Interviewer: The target is a DUF982 domain-containing protein from Phyllobacteriaceae: MTAKAFSRPIFVKDEDQTIREIACITDALEFLTKWPENRRGPIHNTAVRACQAAREGRLTVDGARNAFAGFARSVRIREAGPVSVEPWMITPKRGRMPI

The starting nanobody, numbered sequentially along its chain, is: DVQLVESGGGLVQAGGSLRVSCAASGRTLSNYLMGWFRQAPGKEREFVAAIRWSVGSTYYADSVKGRFTISRDSAKNTVYLQMNSLKPEDTAVYYCAAKKIGPFFEVGGRRPPDYWGQGTQVTVSS

Predicted structure:
């Protein structure tokens, strides 16, 4: 049941301008697995191996977080600083919500 | 289906505190974002706070940061909103909301919440 949570989440902005919260080993592996194969390099491979090792108890969870952060910087997707965007959007102007 | 039932609303003096609760019926919330919205008379419903159930990460609207705290109790399938230092402008109907999300959370996603509670009135007198 434990998600192997990071001490602090990492926020990334992917090619769709979507901001994603990477808060645990599972999140990191899901993101890395979806990364295009033709854009995978040694830093991607290192991040995958670190996350796998942390899942198996051979590396600390924050050690894997640091490896993922390194990947995110290398491909220039990491959001810096606090995220100010709401976690979900409500239709901005004239939308109605069911009550 | 997830059913959400709010409770704990009421009348409180400015500067006071109040805790509202949202009980979710019957389902594991592991892939949900849970949160609170509020709607004051004549205004649009606005985001207040959210918690990602599986990892416990939290988000707040700027207007409530430092005053409100969202939390969860996994054993009771319940989300809480502790409201401190209340101001008259916090007066609103507070709605619990739930959104099913994938294995990781997309911040700022455009899809609205999947489920809403009935709301609980919070009134802050000056």

Designer: Every structure and outcome here is a computer prediction, with nothing measured in a lab.

Interviewer: What does Arg52→Leu do in the binder's CDR2?

Designer: Arg52 forms salt bridges with target Glu21 and Asp27. The edit is computed to be unfavorable, and the mutant has no reliable placement on the target. Leucine probably leaves those two acids without a countercharge.

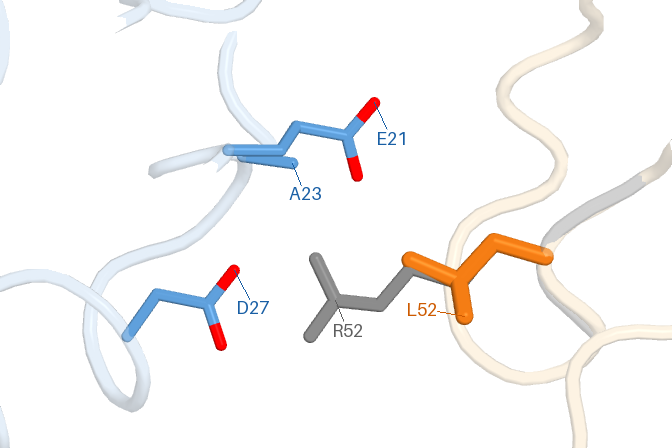
Arg52→Leu near target Glu21, Ala23 and Asp27, with the old side chain gray, the new one orange and target residues blue. Dashes in these pictures mark polar contacts in a single prediction; the description keeps to bonds found in a majority of the models.

Interviewer: And Pro113→Ser, in CDR3?

Designer: Pro113 rests against target Trp88. Serine comes out as unfavorable, with an uncertain binding mode. It may sacrifice both a nonpolar contact and some loop stiffness.

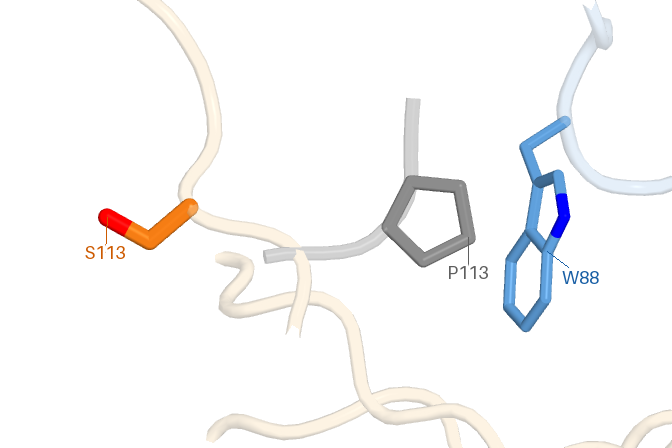
Pro113→Ser beside target Trp88.

Interviewer: How about Tyr59→Val in CDR2?

Designer: Tyr59 lies against target Phe11 and Pro87 and hydrogen-bonds to Glu21. The prediction is unfavorable and leaves the complex unresolved. Valine has no hydroxyl and presumably lacks the reach for that packing.

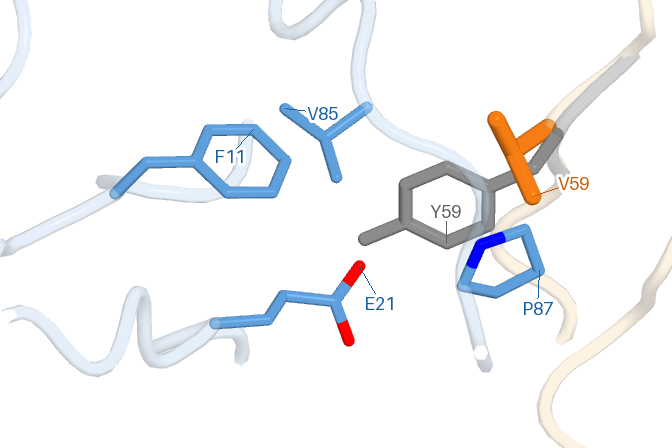
Tyr59→Val with target Phe11, Glu21 and Pro87.

Interviewer: What happens with Leu33→Ile + Lys99→Arg?

Designer: Leu33 in CDR1 contacts target Pro87 and Trp88, and Lys99 in CDR3 meets the same tryptophan. The pair is computed to be unfavorable, with no dependable pose. Both edits are conservative, so exact shape may matter here.

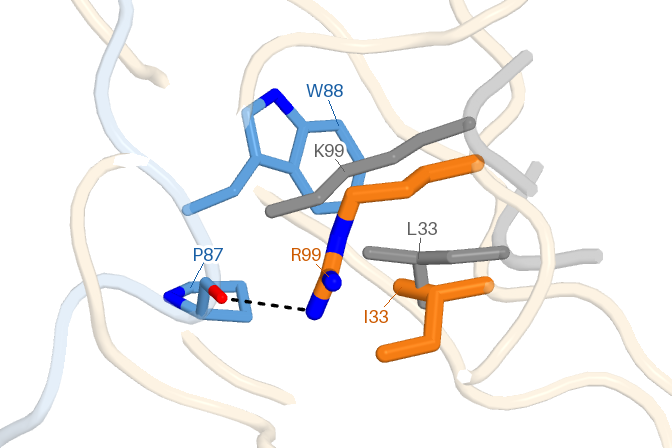
Leu33→Ile + Lys99→Arg around target Pro87 and Trp88.

Interviewer: And Lys99→Tyr alone?

Designer: This replaces the lysine lying along target Trp88, and it is computed to be unfavorable. No clear arrangement emerges; perhaps a rigid ring cannot fit where the flexible chain does.

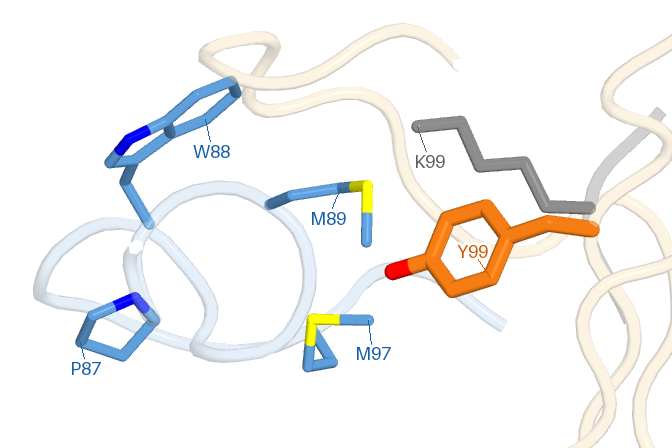
Lys99→Tyr near target Trp88, Met89 and Met97.

Interviewer: What about Glu106→Lys + Pro113→Met in CDR3?

Designer: Glu106 touches target Thr18, and Pro113 touches target Trp88. The result is unfavorable and the docking uncertain. The charge reversal, the lost proline or both could be responsible.

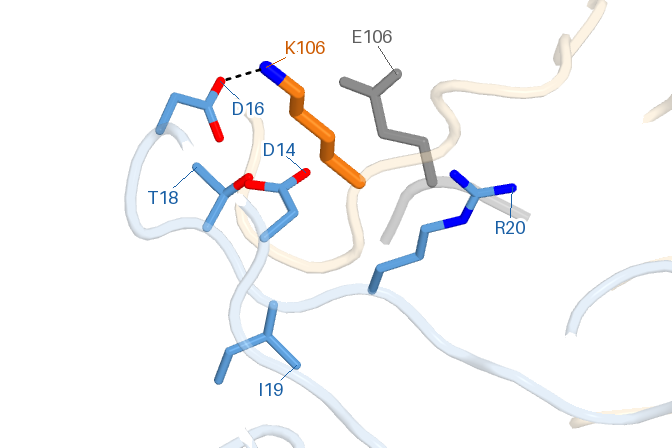
Glu106→Lys near target Asp16, Thr18 and Arg20.

Interviewer: How does Leu33→Met + Arg110→Tyr fare?

Designer: Leu33 sits on target Pro87 and Trp88, while Arg110 in CDR3 grazes target Met89. This mutant is computed to be unfavorable. Without a trustworthy structure, contacts cannot explain why.

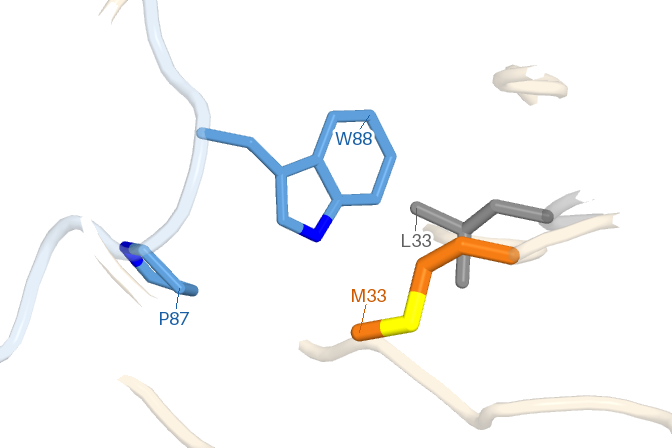
Leu33→Met beside target Pro87 and Trp88.

Interviewer: And Ser57→Arg in CDR2?

Designer: Ser57 hydrogen-bonds to target Glu21. Arginine is predicted to be unfavorable, with no settled pose, so the starting design remains the parent sequence. Despite its complementary charge, arginine may crowd a glutamate that binder Arg52 and Tyr59 already engage.

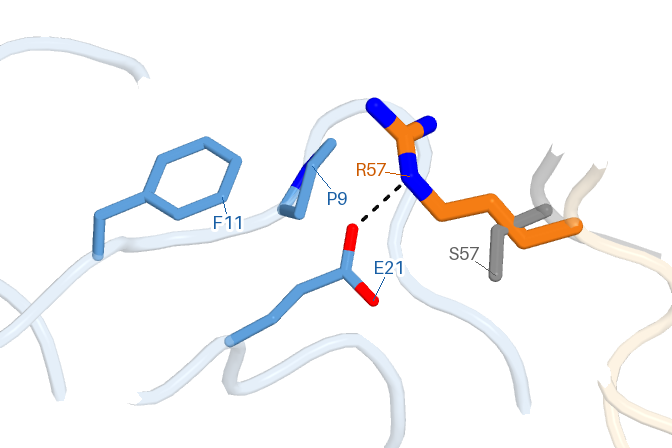
Ser57→Arg near target Pro9, Phe11 and Glu21.

Interviewer: What comes of Ser30→Asp + Pro103→Ser?

Designer: Ser30 in CDR1 has no lasting target contact, and Pro103 in CDR3 only brushes target Glu30. The pair is computed to be favorable, and this mutant becomes the parent sequence. Asp30 skims target Met1, while Ser103 settles against target Glu30. A small polar residue may suit that charged surface, though neither edit can be credited alone.

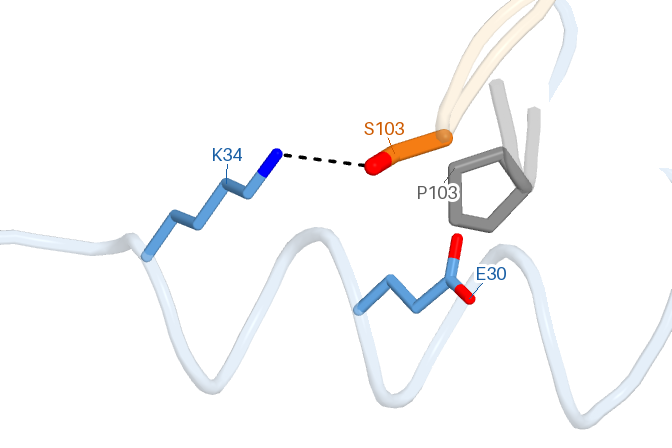
Pro103→Ser with target Glu30 and Lys34.

Interviewer: And Gly108→Asn + Arg110→Val, both in CDR3?

Designer: In this parent, Gly108 lightly touches target Val85 and Glu86, and Arg110 grazes target Trp88. The prediction is favorable, so both edits are kept. Asn108 hydrogen-bonds to the backbone of target Gln17 and Ile19 and packs against Thr18 and Ile19, while Val110 just reaches target Pro87. Elsewhere, binder Val55 gains target Ala5, and binder Ser103 loses its packing with target Glu30. The new amide plausibly anchors the loop, but valine may contribute too.

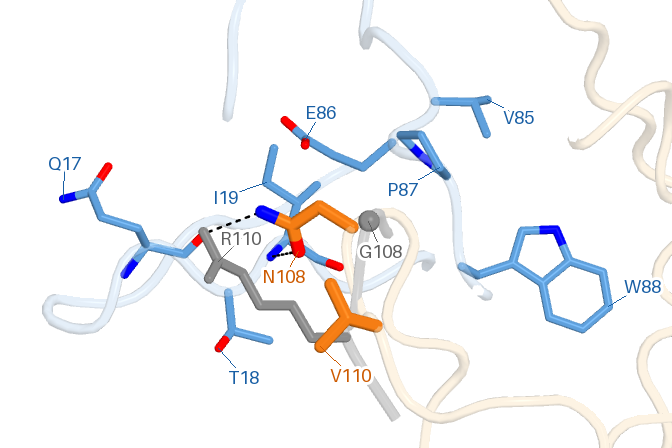
Gly108→Asn + Arg110→Val near target Gln17, Ile19 and Pro87.

Interviewer: What about Phe104→Gly + Pro112→Glu in that loop?

Designer: Phe104 covers target Arg20, Ile22, Glu30, Phe31 and Lys34; Pro112 has no steady partner. Together the edits are computed to be unfavorable. The binder shifts, Gly104 makes only a backbone hydrogen bond to target Arg20, and Glu112 meets target Lys93. Lost packing and a looser loop are likely costs.

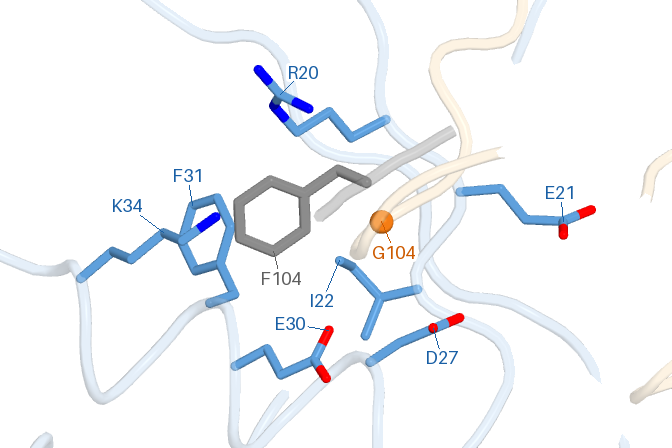
Phe104→Gly among target Arg20, Ile22 and Phe31.

Interviewer: How does Ser103→Thr + Phe104→Trp do?

Designer: Ser103 now hydrogen-bonds to target Lys34, and Phe104 covers the same patch. The computed effect is strongly unfavorable. Thr103 bonds to target Glu30 instead, and Trp104 keeps most of the patch but loses target Ile22. Contacts with target Ala5 and Met97 also disappear, so the added bulk may disturb how the binder sits.

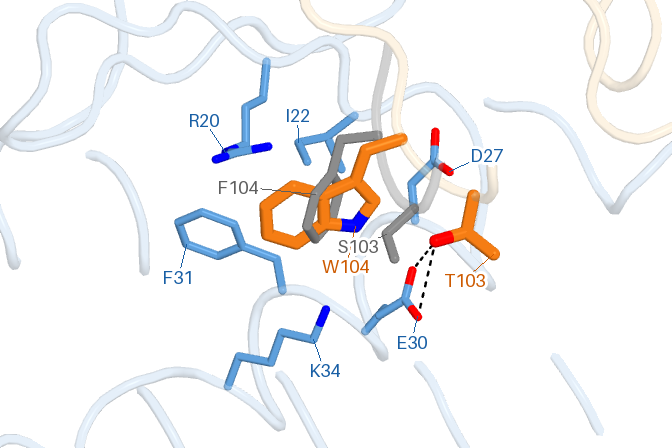
Ser103→Thr + Phe104→Trp near target Ile22, Glu30 and Lys34.

Interviewer: And Phe104→Pro?

Designer: The phenylalanine again spans target Arg20, Ile22, Glu30, Phe31 and Lys34. Proline is computed to be strongly favorable and joins the parent sequence. It keeps target Arg20, Ile22 and Phe31, gives up Glu30 and Lys34, and adds Asp27. Binder Ser103 moves its hydrogen bond from target Lys34 to Asp27, and framework Phe47 gains target Pro87. The compact ring probably fixes a useful backbone shape while still supplying nonpolar contact.

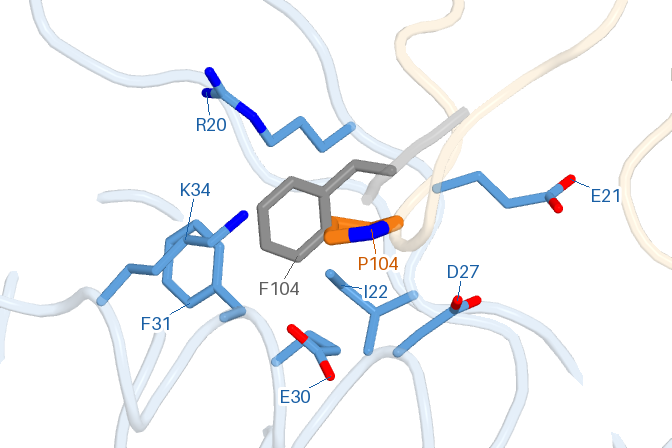
Phe104→Pro among target Arg20, Ile22, Asp27 and Phe31.

Interviewer: What does Tyr59→His + Pro104→Ser do?

Designer: Tyr59 engages target Phe11 and Glu21, and Pro104 nestles among target Arg20, Ile22, Asp27 and Phe31. This mutant comes out as highly unfavorable. His59 retains both contacts, but Ser104 trades its packing for a hydrogen bond to target Arg20, and binder Ser103 switches from target Asp27 to Glu30. That suggests the lost proline matters, without clearing histidine.

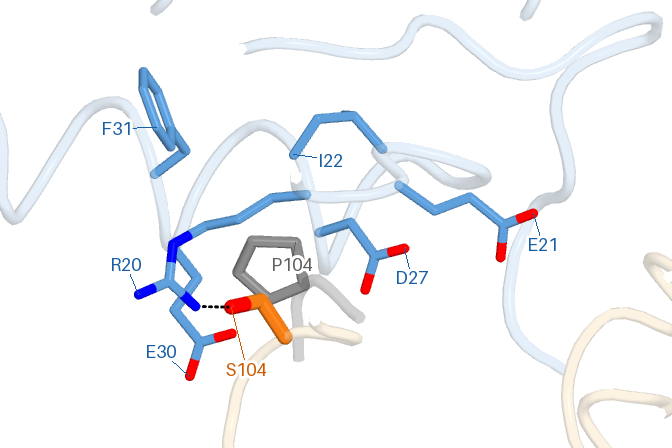
Pro104→Ser near target Arg20, Asp27 and Glu30.

Interviewer: And Gly102→Pro + Pro104→Leu?

Designer: Gly102 in CDR3 makes no consistent target contact, while Pro104 fills the patch around target Ile22. The prediction is strongly unfavorable. Pro102 finds no partner, Leu104 exchanges target Ile22 for Glu30, and binder Ser103 turns from target Asp27 to Lys34. A nearby proline apparently cannot substitute for one at 104.

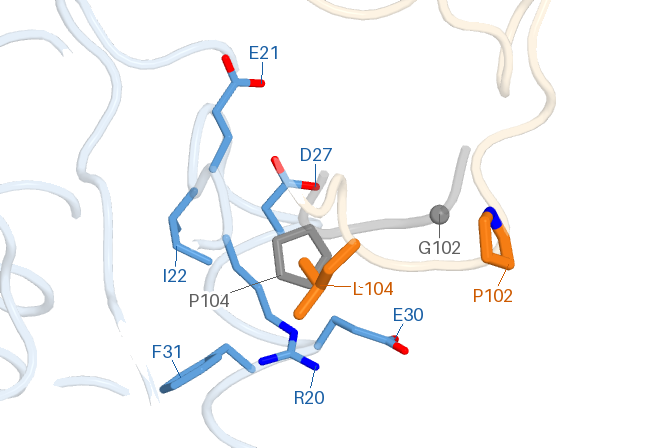
Gly102→Pro + Pro104→Leu near target Ile22, Asp27 and Glu30.

Interviewer: How about Arg52→Ile + Val110→Ile?

Designer: Arg52 pairs with target Glu21 and Asp27, and Val110 now leans on target Met89. The edits are computed to be very unfavorable, leaving the placement uncertain. Losing the salt bridges is the likelier cause, given the earlier leucine mutant at 52.

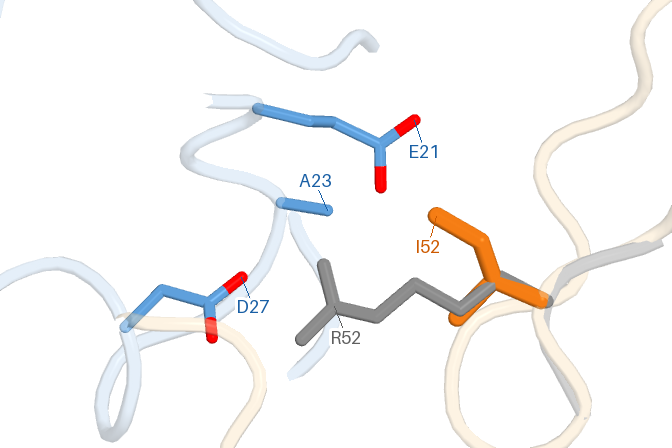
Arg52→Ile near target Glu21, Ala23 and Asp27.

Interviewer: What happens with Val55→Thr + Pro104→Val?

Designer: Val55 in CDR2 contacts target Ala5, Ala23 and Cys24, and Pro104 holds the patch around target Ile22. A large unfavorable effect is predicted, with no reliable pose. A hydroxyl at a nonpolar site, a less constrained loop or both may explain it.

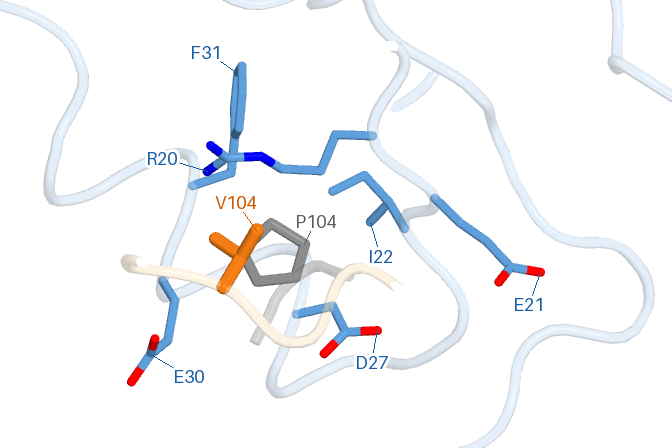
Pro104→Val among target Arg20, Ile22 and Phe31.

Interviewer: And Ala98→Pro?

Designer: Ala98, at the base of CDR3, hardly reaches target Trp88. Proline there is computed to be strongly unfavorable, and no clear complex emerges. Lacking a backbone NH, it may distort the strand that supports the loop.

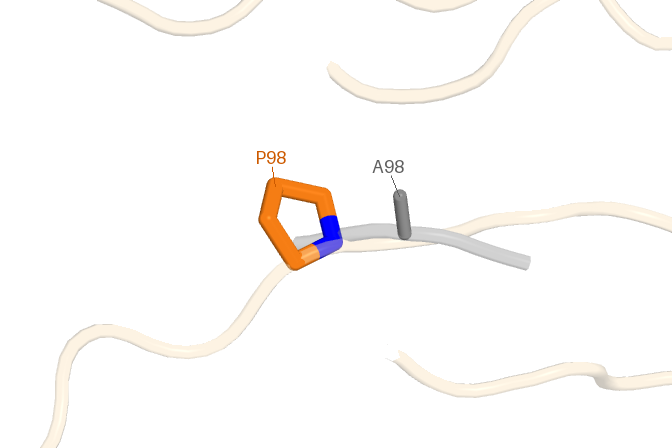
Ala98→Pro in the binder, with no target residue close enough to draw.

Interviewer: Which design is best overall?

Designer: The one carrying Ser30→Asp + Pro103→Ser + Phe104→Pro + Gly108→Asn + Arg110→Val. It is computed to be far more favorable than the start, with a confidently modelled interface: DVQLVESGGGLVQAGGSLRVSCAASGRTLDNYLMGWFRQAPGKEREFVAAIRWSVGSTYYADSVKGRFTISRDSAKNTVYLQMNSLKPEDTAVYYCAAKKIGSPFEVNGVRPPDYWGQGTQVTVSS

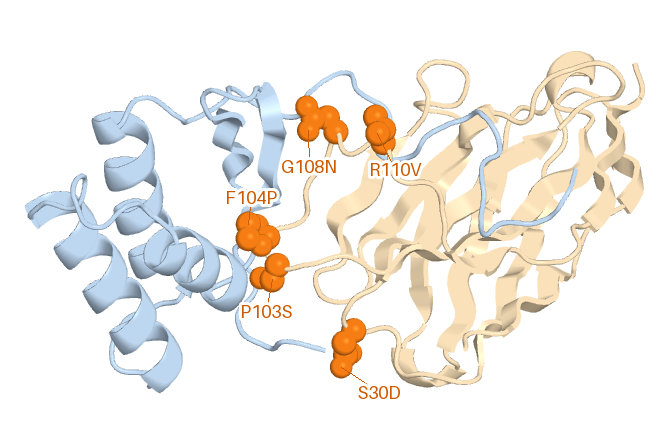
The final complex, with the target pale blue, the binder pale orange and side chains that differ from the start as orange spheres.

Interviewer: What does this target want from a binder?

Designer: The predictions favor a positive Arg52 between target Glu21 and Asp27, with small Ser57 and aromatic Tyr59 hydrogen-bonding to that glutamate. In CDR3, Phe105 and Val107 pair backbone to backbone with the target strand at Glu21 and Ile19. Beside them, compact, rigid Pro104 is the clearest gain, while polar Ser103 and Asn108 add hydrogen bonds, though each comes from a paired edit. Target Pro87 and Trp88 appear to want close-fitting aliphatic surfaces, supplied by binder Leu33, Lys99 and Pro113.

The predictions argue against nonpolar replacements at binder position 52, extra bulk at 57 or 99, a short side chain at 59, proline at 98, and giving up the prolines at 104 and 113.